Researcher: The target is a helix-turn-helix transcriptional regulator from Streptomyces, possibly just one domain. The binder is an antibody Fv.

Target: MRNLRVRLPQQDDADPEREMSYDIAQQVFEERTALGLTQGELAERSGTKQPAISGIESAKKLPTLGLLLRIAAALDRRLVIRFEKIKDSE

Starting design: VH: EVQLQESGPSLVKPSQTLSLTCSVTGVSIEYQPLNWIRKFPGNKFEYMGYIVFGGKTKYNPSLKSRISFTRDTSKNQFYLKLNSVTTEDTATYYCAIGFYKIWGAGTTVTVSS VL: DVVMTQSPVSLPVSLGDQASISCRSSQSVVNSEGFTVLHWFLQKPGQSPKLLIYKASDRYSGVPDRFSGSGSGTDFTFKISRVEAEDLGVYFCFQRVGFPATFGGGTKLEIK

Where is the site?

Modeller: It covers helices and loops from R32 to T48 and from L69 to D76. Unprefixed residues are the target's; H: and L: mark the heavy and light chains, each numbered sequentially. All structures and binding changes here are computed, not observed.

Researcher: The first candidate is H:N35G/H:Y50N. H:N35 grazes R45, and H:Y50 hydrogen-bonds to E44. Is binding impaired?

Modeller: Yes, severely, in the prediction. No reliable pose emerges. Shrinking both side chains may remove support near E44 and R45.

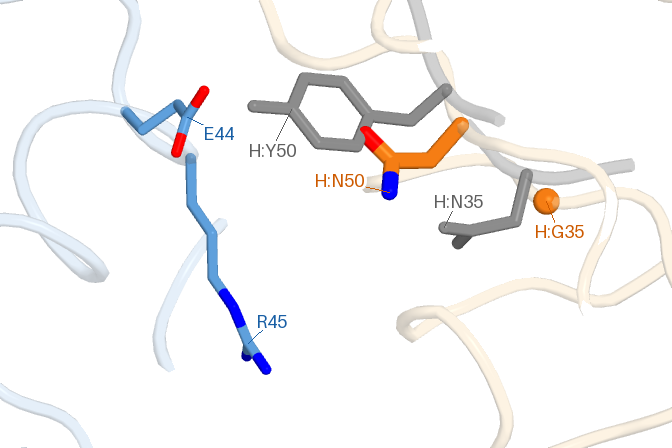
H:N35G/H:Y50N near E44 and R45, with old side chains gray, new ones orange and target residues blue. Each close-up shows one of several predicted models, with close polar atoms joined by dashes; a bond that most other predictions lack is treated as absent in the text.

Researcher: In H:Y31F/H:F99V, the tyrosine starts against L69 and R70, the phenylalanine against L35, L37 and R45. What is the expected outcome?

Modeller: Likely weaker binding than the start. H:F31 keeps its contacts, while H:V99 shifts to D76, bonding through its own backbone. Lost packing may hurt, though so might the missing hydroxyl.

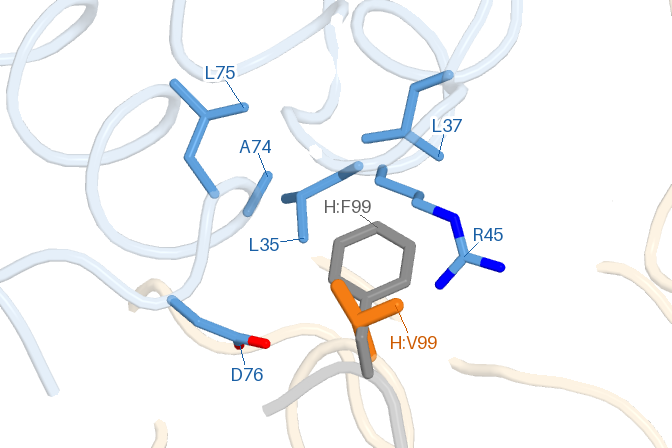
H:F99V with L35, L37, R45 and D76.

Researcher: Take H:F53W/L:F35M. H:F53 rests on R70, and L:F35 on T33, G36 and L37. Is binding better, or not?

Modeller: Predicted better, yes, making this the current lead. H:W53 stays on R70, and L:M35 keeps T33 and G36, though L:K55 loses its bond to A34's backbone. A broader ring against arginine could help, as could methionine's flexibility.

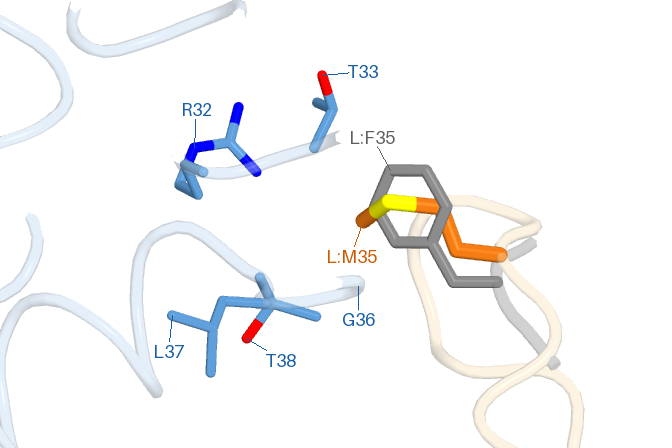
L:F35M with T33, G36 and L37.

Researcher: Only improvements qualify. Does H:Q32V/L:M35H? H:Q32 brushes A73, and L:M35 lies on T33 and G36.

Modeller: It doesn't; predicted binding falls sharply. Both keep their contacts, and H:K101 stops packing on D76. That hardly explains so large a drop.

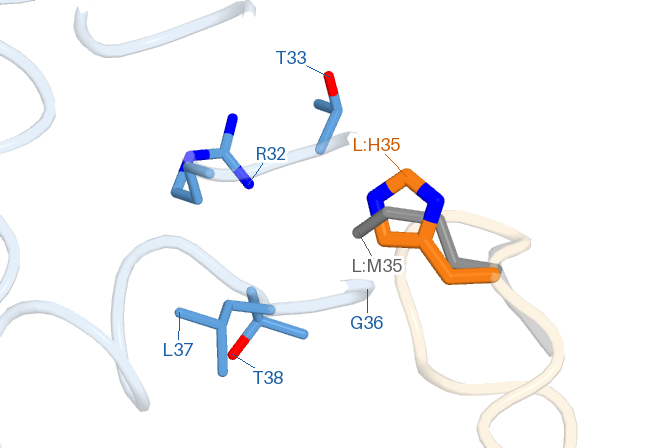
L:M35H with T33 and G36.

Researcher: Does L:Y54R/L:K55Y impair binding? Framework residue L:Y54 skims A34, while L:K55 bonds to T33's backbone and touches A34 and G36.

Modeller: Yes, modelled binding weakens. L:R54 finds no steady partner, and L:Y55 moves to L35's backbone. H:Y100 loses a bond to R45, and packing on T38 and D76 thins, suggesting a wider disturbance.

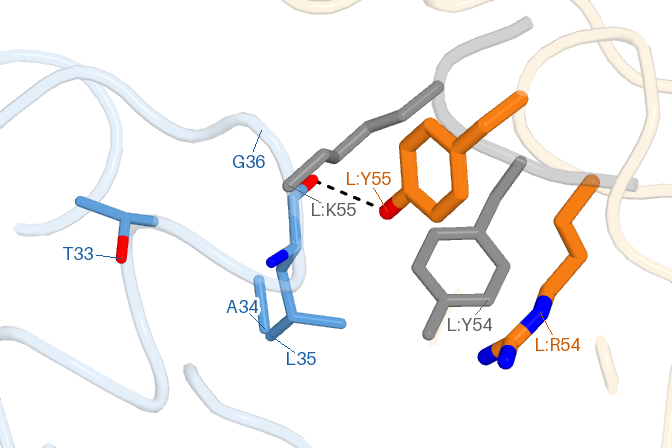
L:Y54R/L:K55Y with T33, A34, L35 and G36.

Researcher: H:Y50F/H:F99N changes the tyrosine bonded to E44 and the ring against L35, L37 and R45. How should it compare?

Modeller: Likely improved, and it becomes the current lead. H:F50 packs on E44, while H:N99 hydrogen-bonds to R45, D76 and A74's backbone. An amide both donates and accepts, which plausibly suits these mixed charges, though neither edit is tested alone.

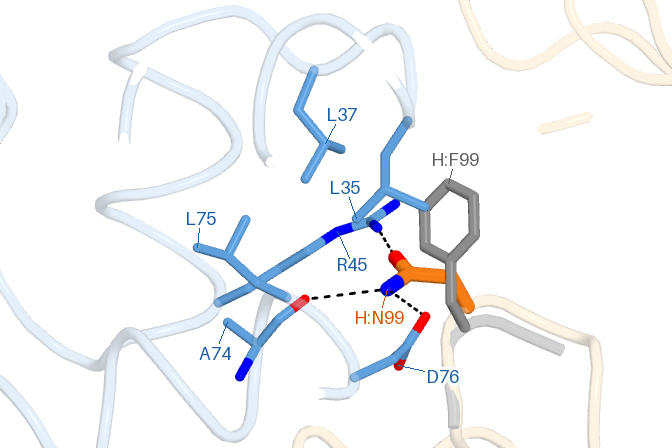
H:F99N with R45, A74 and D76.

Researcher: H:Y31E replaces the ring on L69 and R70. Better, or not?

Modeller: Not better; it's predicted worse. Glutamate touches both but forms no salt bridge with R70. This patch probably prefers a broad ring to a charge.

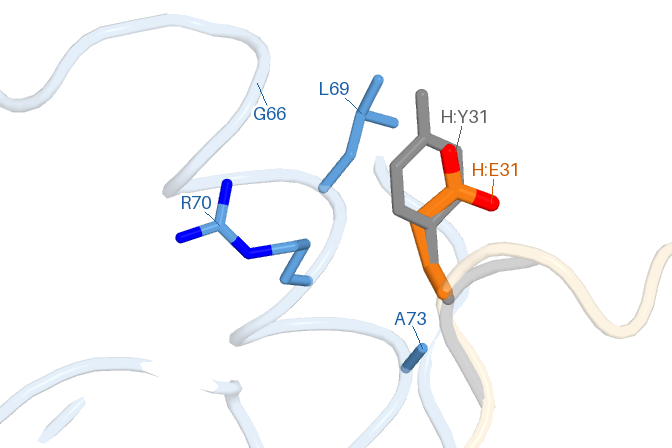
H:Y31E with L69 and R70.

Researcher: H:F50 rests on E44, and H:G98 scarcely reaches D76. Does H:F50K/H:G98N qualify as an improvement?

Modeller: No, computed binding drops steeply, with no dependable pose. Both candidates lacking a ring at H:50 fare this way, hinting that it matters, but each carries a second edit.

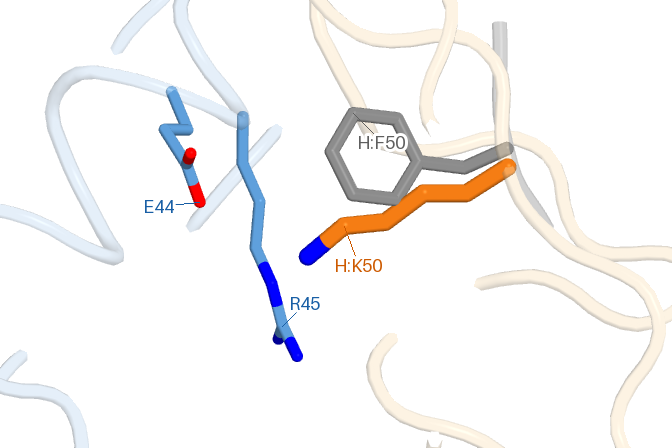
H:F50K near E44 and R45, overlaid on the earlier design's pose.

Researcher: Is binding impaired by H:G98Y, at that same glycine beside D76?

Modeller: Not at all; it's predicted to be enhanced, giving a new current lead. H:Y98 packs on D76, while H:K101 gives up its packing there but keeps its salt bridge. The ring probably fills space that glycine leaves empty.

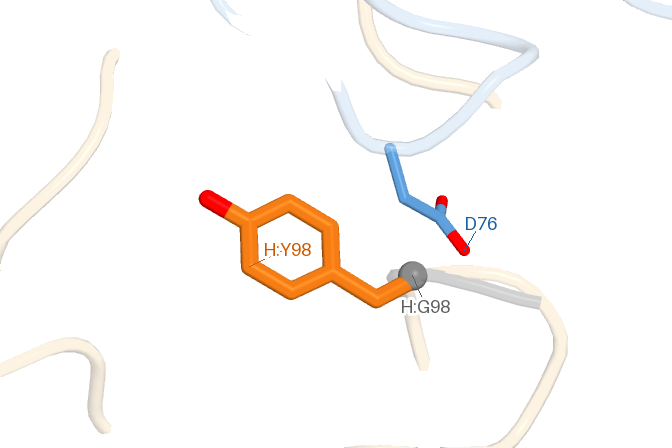
H:G98Y with D76.

Researcher: What do you expect from L:Y54K, at the tyrosine skimming A34?

Modeller: Binding likely comparable to the current lead, which stays. L:K54 bonds to A34's backbone, and L:K55 and H:K101 gain packing, but H:F50 and L:V37 lose theirs. The changes may cancel.

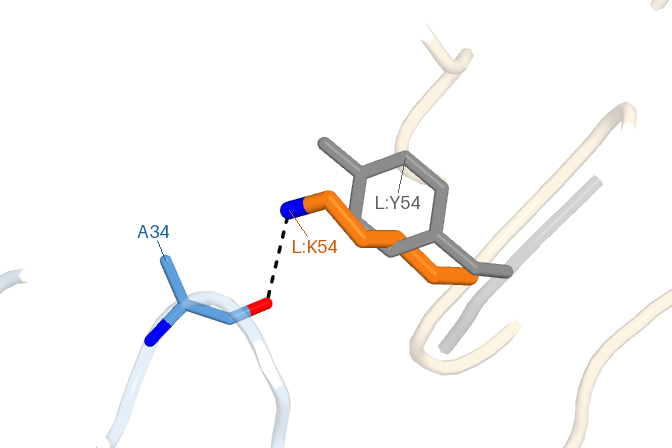
L:Y54K with A34.

Researcher: L:V37 sits against G36. Is binding better after L:V37L?

Modeller: No, it's modelled as much worse. Leucine still touches G36, and L:K55 regains its bond to A34, but L:E33 loses T38 and Q39's backbone. The longer side chain may push its own loop out of place.

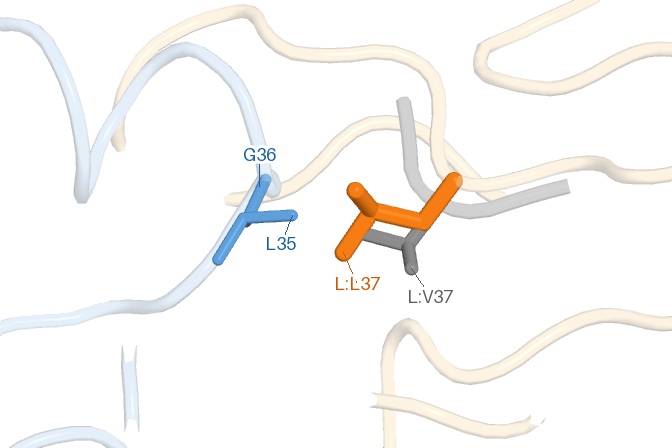
L:V37L with L35 and G36.

Researcher: L:N31 bonds to G36's backbone and packs on T38. Does L:N31E make the cut?

Modeller: It doesn't; expected binding goes down. T38 packing survives, but the bond disappears, and L:E33 and L:V37 lose packing. Glutamate cannot donate to a backbone carbonyl as asparagine can, a likely cause.

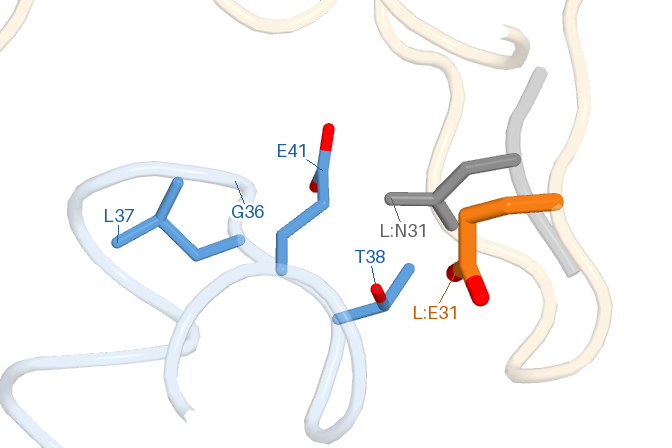
L:N31E with G36, T38 and E41.

Researcher: H:V52 packs on R45, and H:K56 bonds to G47's backbone. Does H:V52F/H:K56H impair binding?

Modeller: Yes, heavily by prediction, leaving no trustworthy pose. Phenylalanine might crowd R45, or histidine might fall short of G47.

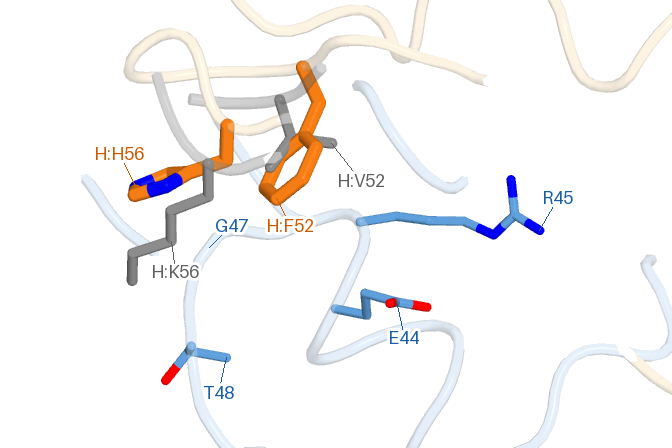
H:V52F/H:K56H near R45 and G47.

Researcher: And the outlook for H:N99E/L:V37T? H:N99 now bonds to D76 and A74's backbone, and L:V37 touches G36.

Modeller: Likely poorer binding than the current lead. H:E99 trades those bonds for a salt bridge with R45, and L:T37 only grazes G36. The new charge pair apparently cannot cover the losses.

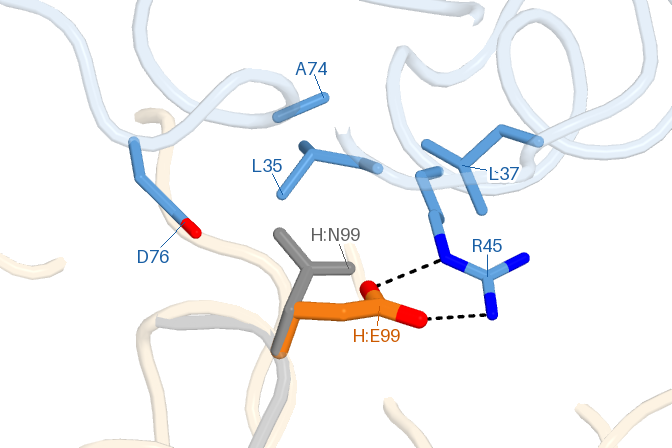
H:N99E with R45, A74 and D76.

Researcher: H:Y98 covers D76, and L:M35 lies on T33 and G36. Is H:Y98D/L:M35I better?

Modeller: No, it's computed to be worse. L:I35 keeps both contacts, whereas H:D98 puts a negative charge against D76. Repulsion is plausible, though isoleucine's branching could contribute.

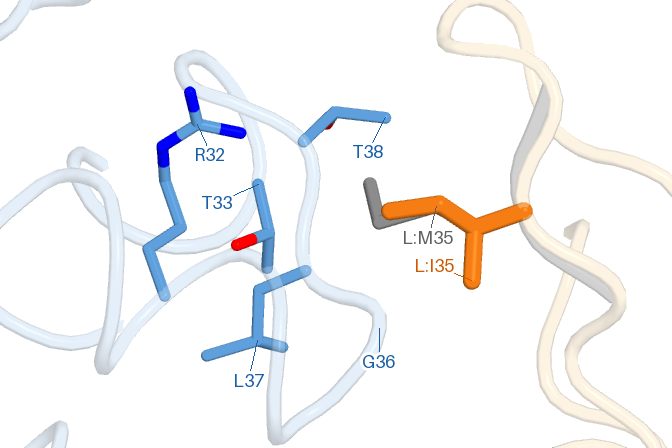
L:M35I with T33 and G36.

Researcher: H:K58 forms a salt bridge with E44, and H:N99 bonds to A74 and D76. Does H:K58H/H:N99L qualify?

Modeller: It doesn't; predicted binding declines. H:H58 merely packs on E44, H:L99 turns to L35, L37 and R45, and L:R96 loses a bond to G36's backbone. Packing seems a poor substitute for these polar links.

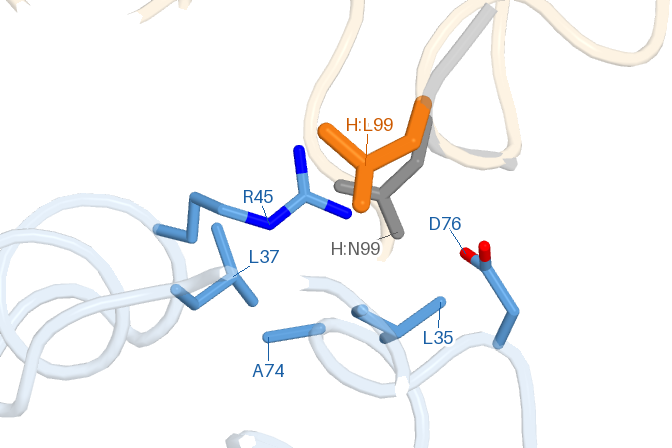
H:N99L with L35, L37, R45 and D76.

Researcher: Which design is best overall?

Modeller: The one carrying H:Y50F/H:F53W/H:G98Y/H:F99N/L:F35M. Its modelled interface is confident, and it is predicted to bind far better than the start.

Final design: VH: EVQLQESGPSLVKPSQTLSLTCSVTGVSIEYQPLNWIRKFPGNKFEYMGFIVWGGKTKYNPSLKSRISFTRDTSKNQFYLKLNSVTTEDTATYYCAIYNYKIWGAGTTVTVSS VL: DVVMTQSPVSLPVSLGDQASISCRSSQSVVNSEGMTVLHWFLQKPGQSPKLLIYKASDRYSGVPDRFSGSGSGTDFTFKISRVEAEDLGVYFCFQRVGFPATFGGGTKLEIK

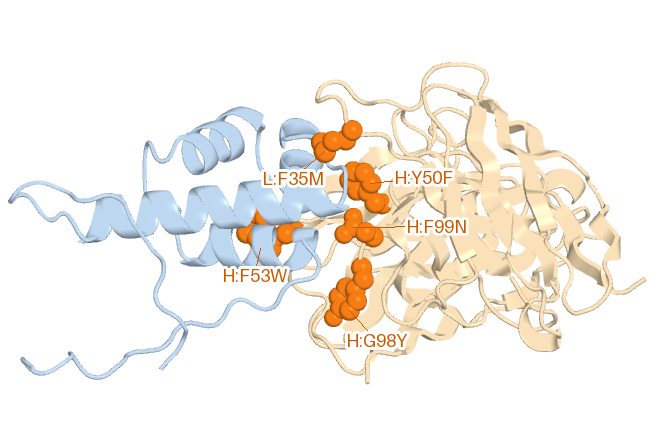
The whole final complex, target pale blue and binder pale orange, with changed side chains as orange spheres.

Researcher: What does this target want from a binder?

Modeller: The predictions favor rings at H:31 and H:53 against L69 and R70, at H:50 against E44, and at H:98 against D76. They favor an amide at H:99 bonding to A74 and D76. The best design also keeps H:V52 on R45, H:K56 on G47's backbone, and salt bridges from H:K58 to E44, H:K101 to D76, L:R96 to E41 and L:E33 to R32.

Around T33 and G36, they favor hydrogen-bond donors at L:31 and L:55, methionine at L:35 and compact valine at L:37. Avoid glutamate at H:31 or L:31 and leucine at L:37. Acids beside D76, extra bulk at H:52 and losing the H:50 ring also look unfavorable, though that evidence comes only from paired edits.